# Tuning a minibinder against a DUF2262 protein

The target is a bacterial DUF2262 domain-containing protein, and the binder is a 92-residue minibinder.

Target sequence: MTEIVNHPKLGKLKYLESPEQIHCWHGEMEGSDLGFDIILETSKLDQADADFIAQVIQNRKVYEEKALEDMREKMTTEPELFGLSKEDADNISKLEDLPFSCPQFTFYEKKEWAIIFLENEMGIGEPFGISVNYDGDELIGIYDLSDSEEI

Starting binder: MRDRELDELAARLRELGLPEALLRAAASELLYSKGRSKDTREERIARLRARLAERGPSEEAAEFFEEYLELLIDMAIIYRNVAAYYRRKERR

The binder's fourth helix lies across the target's strands and neighbouring loops. There the target offers hydrophobic side chains (L16, I22, I39, F128, L145) among acidic ones (D37, E41, E109, E112). Outside that helix, binder R36 and R44 pair with target E119 and D33, respectively.

All structures and binding effects here are computed, and would take experiments to confirm. Each variant makes replacements in the working design, the best binder so far, and is compared with it.

## 1. Positions 23 and 88

The first variant changes L to M at position 23 and R to T at position 88. Binder L23 grazes target I151, while R88 rests on target Y108 and forms salt bridges with E109 and E112.

Predicted affinity is about the same, so the starting design stays. Binder M23 makes no lasting contact, and T88 meets target N133 and Y143, which may offset the lost salt bridges.

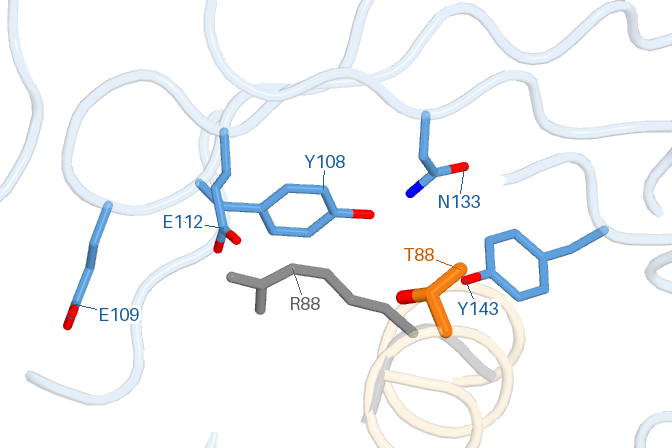
R to T at position 88, with the old side chain gray, the new one orange, and target Y108, E109, E112, N133 and Y143 blue. Throughout, dashed lines are the polar contacts of just the one model drawn; the discussion ignores those that don't recur across predictions.

## 2. Positions 81 and 85

Next come N to R at position 81 and Y to N at position 85. Binder N81 lies against target D37 and I39; Y85 touches target I22 and I39 and hydrogen-bonds to E41.

The variant is predicted to bind worse. Its pose is too uncertain to read contacts from, though losing an aromatic ring over hydrophobic residues is a plausible cost.

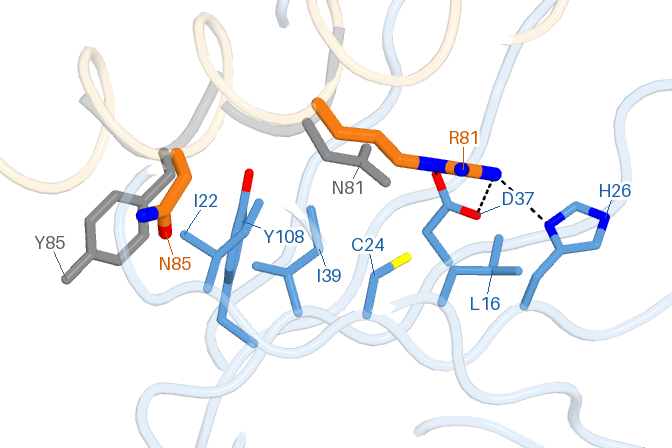
N to R at position 81 and Y to N at position 85, with target residues including I22, D37 and I39.

## 3. Position 40

T to K at position 40 alters a loop residue with no stable target contact.

Predicted affinity is much higher, and this becomes the working design. Binder K40 makes no stable contact either, but the pose shifts: binder R2 hydrogen-bonds to target T2, binder V82 reaches target I151, and binder E42 approaches the like-charged target D33. Extra positive charge may suit this acidic surface, although no direct contact explains the gain.

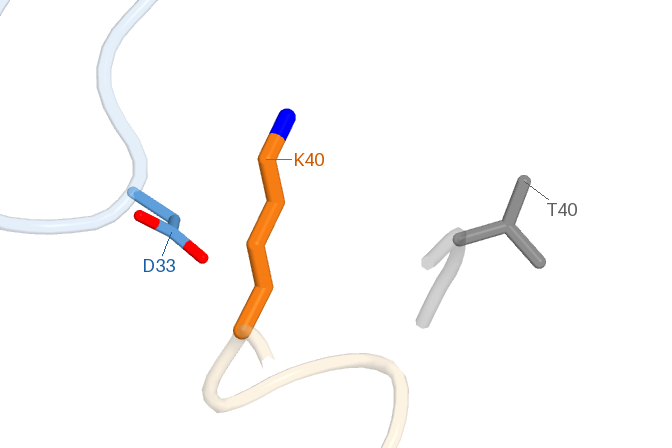
T to K at position 40, with target D33 and the old binder overlaid on the new pose.

## 4. Position 37

S to G at position 37 removes a loop side chain that only brushes target E119.

This is predicted to weaken binding greatly. The pose moves, the new glycine's backbone hydrogen-bonds to target D33, and binder R2 loses target T2. Glycine's flexibility may make the loop costlier to hold in place.

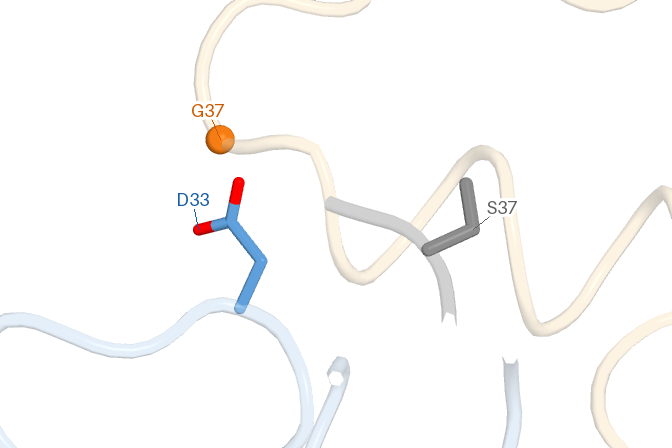
S to G at position 37, with target D33 and the old binder overlaid on the new pose.

## 5. Positions 1 and 82

This variant combines M to S at position 1 with V to L at position 82. Binder M1 has no lasting contact, while V82 sits against target P19, I22 and I151.

It is predicted to bind better, and both replacements are kept. The serine stays free and the leucine keeps valine's partners, perhaps filling that hydrophobic patch more fully. Binder R2 also switches to the target's E17 backbone, and binder Y32 meets target P127 and F128. Neither replacement can be credited separately.

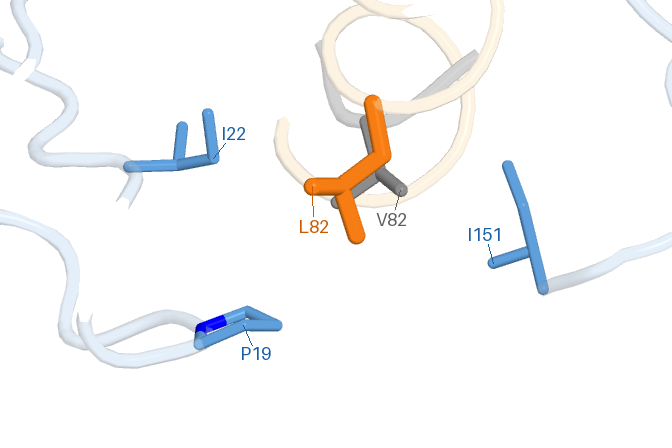
V to L at position 82, with target P19, I22 and I151.

## 6. Positions 76 and 92

Here the replacements are A to R at position 76 and R to Q at position 92. Binder A76 has no steady partner, and R92 forms a salt bridge with target E112.

The pair is predicted to strengthen binding and joins the working design. Binder Q92 gives up the bridge, but R76 lies on target F128 and hydrogen-bonds to the P127 backbone. Binder G35 and R36 gain backbone hydrogen bonds to target N120 and E119, while binder Y32 leaves target P127 and F128. Arginine's reach plausibly helps, though it is not tested alone.

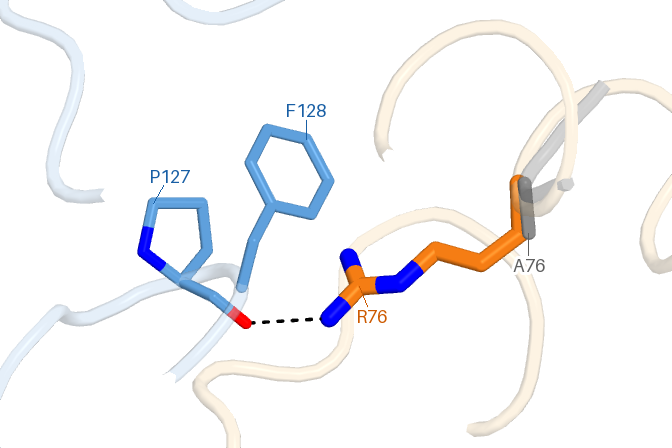
A to R at position 76, with target P127 and F128.

## 7. Positions 47 and 81

R to E at position 47 accompanies N to E at position 81. Binder R47 has no regular contact; N81 hydrogen-bonds to target D37 and touches I39.

Predicted affinity is lower. Binder E47 remains unengaged, and E81 gains a hydrogen bond to target T106 but sits beside the negative D37. Repulsion probably outweighs the new bond.

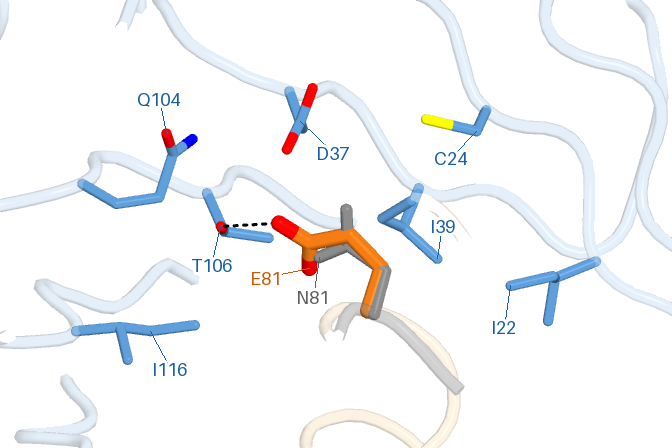
N to E at position 81, with target residues including D37, I39 and T106.

## 8. Positions 33 and 41

The variant carries S to W at position 33 and R to Y at position 41. Binder S33 skims target E119 and P127, while R41 leans on target D33 and hydrogen-bonds to its backbone.

It is predicted to bind much worse. The tryptophan contacts target E119, but the tyrosine finds no stable partner, and binder G35, R36 and S37 lose backbone hydrogen bonds. Bulk in the loop and the missing arginine could both contribute.

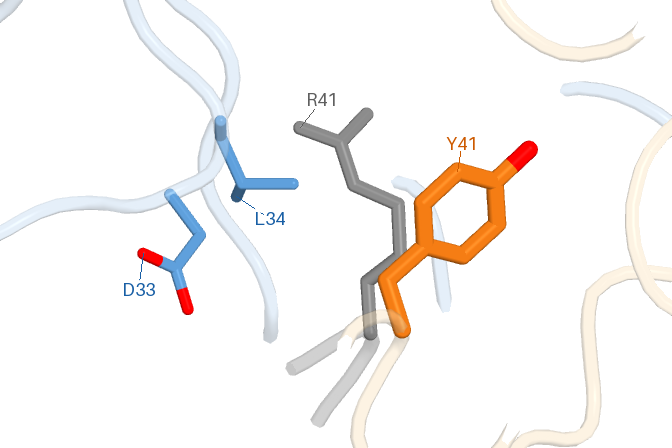
R to Y at position 41, with target D33 and L34.

## 9. Positions 38 and 84

K to R at position 38 is paired with A to P at position 84. Binder K38 forms a salt bridge with target E121, and A84 touches target L145.

Together they are predicted to weaken binding. Binder R38 loses the bridge despite keeping the charge. Binder P84 adds contact with target I116, but proline lacks the backbone hydrogen-bond donor a helix needs and may distort it.

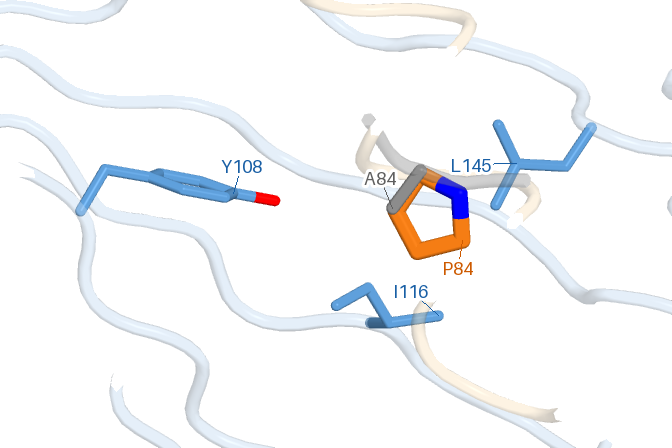
A to P at position 84, with target Y108, I116 and L145.

## 10. Positions 80 and 87

Now come R to K at position 80 and R to Y at position 87. Binder R80 pairs with target D37 amid Q104, I116, L118 and F128. Binder R87 lies along target Y143 and L145 and hydrogen-bonds to the backbone of D144 and S146.

Predicted affinity is much lower. The lysine keeps the salt bridge and bonds to target Q104 and T106, but leaves L118. The tyrosine retains only target L145, so the lost backbone bonds are a likely part of the cost.

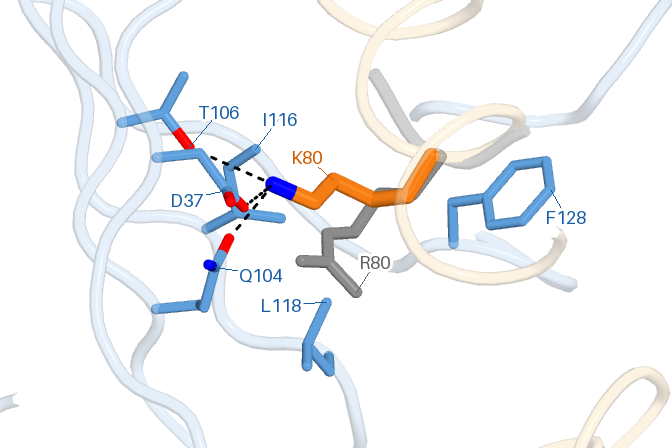
R to K at position 80, with target D37, Q104, T106, I116, L118 and F128.

## 11. Positions 76 and 84

This variant makes R to W at position 76 and A to F at position 84. Binder R76 engages target F128 and the P127 backbone, while A84 touches target L145.

It is predicted to bind worse. The tryptophan keeps target F128 without the hydrogen bond, and the phenylalanine adds target I116. Extra hydrophobic contact apparently fails to repay that bond and the contacts lost by binder residues 34 to 36.

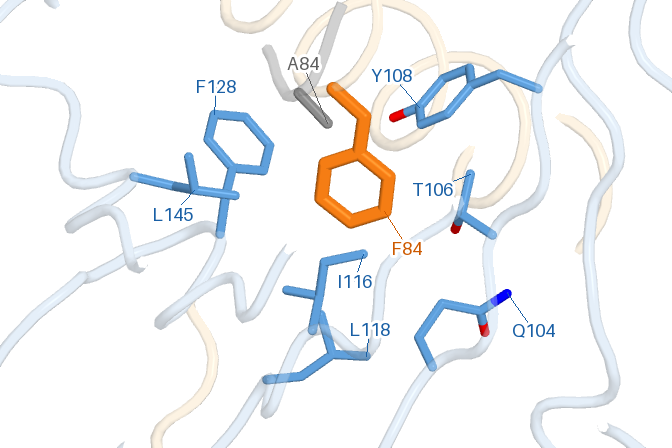
A to F at position 84, with target residues including I116, F128 and L145.

## 12. Positions 41 and 87

R to Y at position 41 returns, with R to N at position 87. Binder R41 bonds to the target backbone at D33, and R87 does so at D144 and S146.

Predicted affinity is lower. The tyrosine hardly reaches target D33, and the asparagine keeps only target L145. Losing either arginine's charge and hydrogen bonding could be responsible.

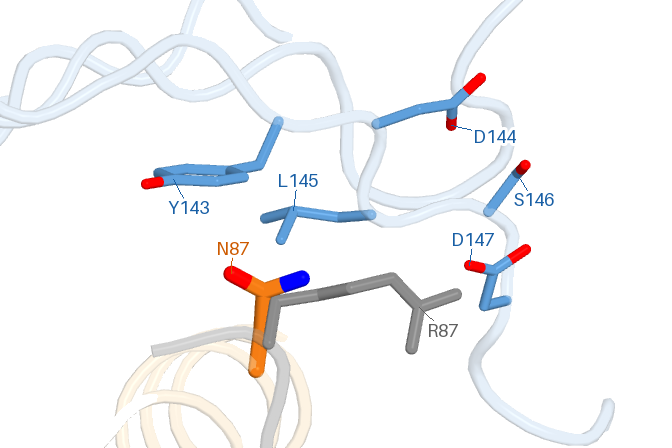
R to N at position 87, with target Y143 through D147.

## 13. Position 87

R to D at position 87 comes alone, replacing the side chain that spans target Y143 through S146.

This is predicted to weaken binding sharply. The aspartate touches only target L145, and binder residues 35 to 37 lose backbone hydrogen bonds. Short, negative and unable to donate to backbone carbonyls, aspartate seems poorly matched to this acidic stretch.

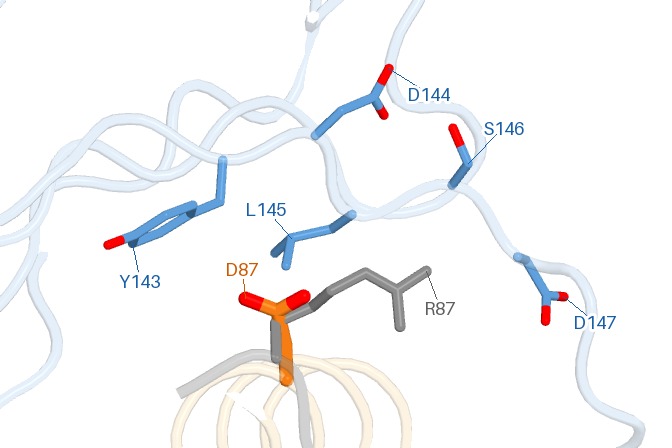
R to D at position 87, with target Y143 through D147.

## 14. Positions 38 and 41

K to E at position 38 joins R to Y at position 41. Binder K38 pairs with target E121, and R41 holds target D33.

The variant is predicted to bind worse. The glutamate faces a like charge in target E121, and the tyrosine has no steady contact. Turning attraction into repulsion probably adds to any cost of losing the arginine.

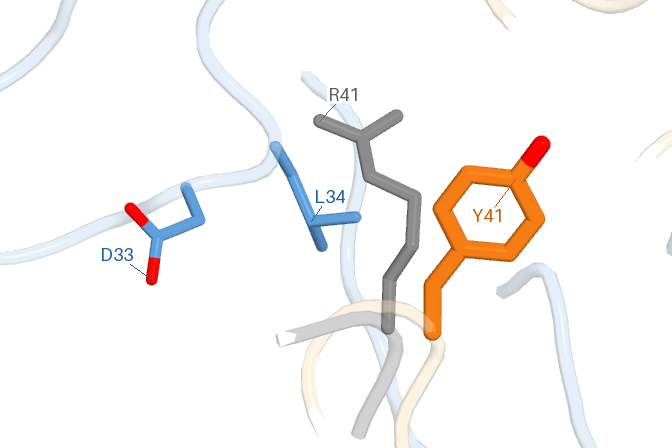
R to Y at position 41, with target D33 and L34.

## 15. Position 31

L to I at position 31 changes a second-helix residue with no persistent target contact.

Predicted affinity is much lower. The isoleucine merely grazes target F128, which does not explain the drop. Binder R2, G35 and R36 lose contacts, so branching nearer the backbone may disturb the helix and the loop after it.

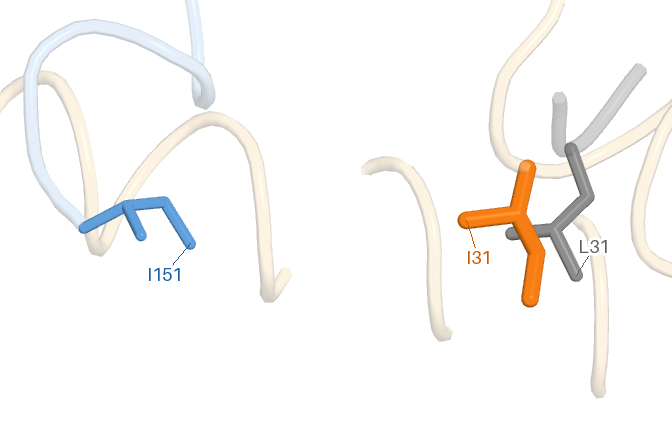
L to I at position 31, with target I151.

## 16. Positions 78 and 81

Here I to V at position 78 comes with N to Q at position 81. Binder I78 rests on target L16 and S18; N81 bonds to target D37 and touches I39.

Predicted affinity is essentially unchanged, and the working design stays. Both new residues keep those partners, and the glutamine adds hydrogen bonds to target Q104 and T106. Losses elsewhere, including binder R91's salt bridge to target E112, may cancel any benefit.

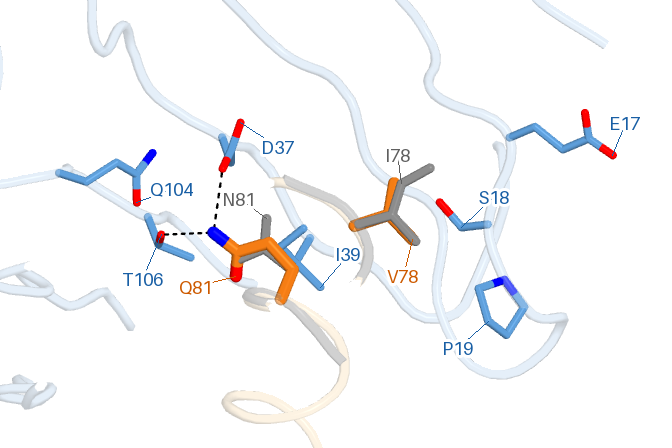
N to Q at position 81 and I to V at position 78, with target residues including S18, D37, Q104 and T106.

## 17. Positions 86 and 87

The replacements are Y to F at position 86 and R to Q at position 87. Binder Y86 hydrogen-bonds to target E20, and R87 to the target backbone at D144 and S146.

The pair is predicted to weaken binding. The phenylalanine touches target E20 without a hydroxyl to bond with. The glutamine keeps target Y143 and L145 and bonds to S148, which seemingly cannot make up for the lost bonds and charge.

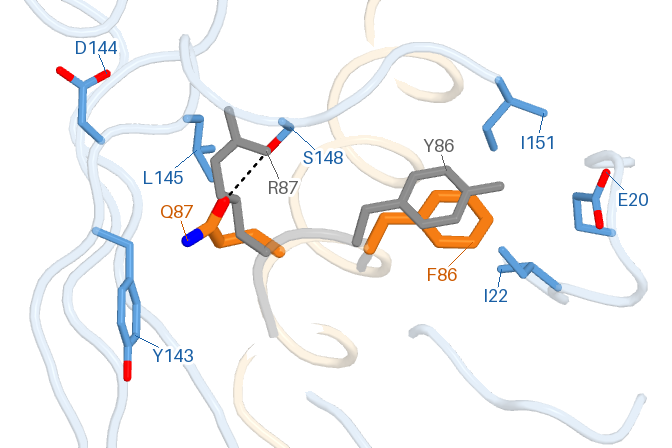
R to Q at position 87 and Y to F at position 86, with target residues including E20, Y143, L145 and S148.

## 18. Positions 77 and 91

I to V at position 77 is combined with R to T at position 91. Binder I77 contacts target L16 and H26; R91 pairs with target E112 and both touches and hydrogen-bonds to Y143.

This variant is predicted to bind much worse. The valine loses target H26, and the threonine keeps target Y143 but not E112. Both shorter side chains may contribute.

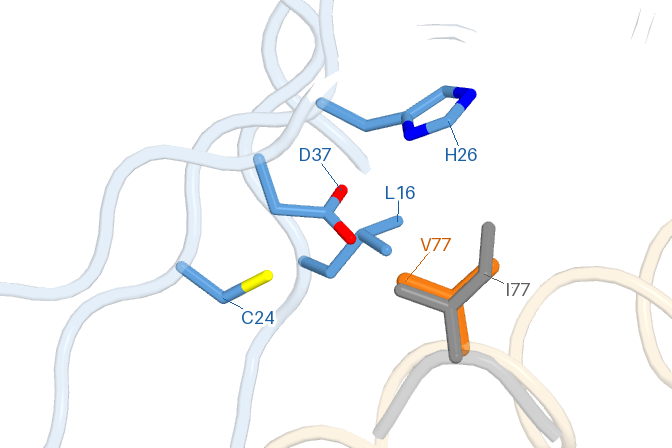
I to V at position 77, with target L16, C24, H26 and D37.

## The resulting design

The best design is variant 6, predicted to bind much better than the start. It carries M to S at position 1, T to K at position 40, A to R at position 76, V to L at position 82 and R to Q at position 92.

Final binder: SRDRELDELAARLRELGLPEALLRAAASELLYSKGRSKDKREERIARLRARLAERGPSEEAAEFFEEYLELLIDMRIIYRNLAAYYRRKERQ

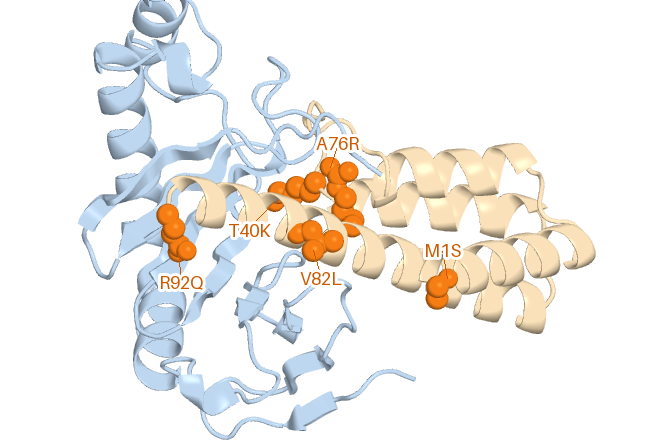
The final complex, with the target pale blue, the binder pale orange and side chains that differ from the start as orange spheres.

## What this target wants

The predictions favor a fourth helix that combines hydrophobic packing with long, positive side chains. Binder I77, I78, Y79, L82 and Y85 cover target L16, I22 and F128. Binder R80 and R91 pair with target D37 and E112, while binder R76 and R87 bond to the target backbone. Among these, arginine at 87 has the clearest support; at 88 it appears more dispensable. Position 81 seems to suit a neutral amide, and 84 a small alanine.

Outside that helix, the predictions favor lysine at binder position 40, leucine at 31, serine at 37 and, less certainly, K38 and R41. They argue against acidic residues at 38, 81 or 87, proline within the fourth helix, and replacements that loosen the binder loop's backbone bonds to target E119 and N120.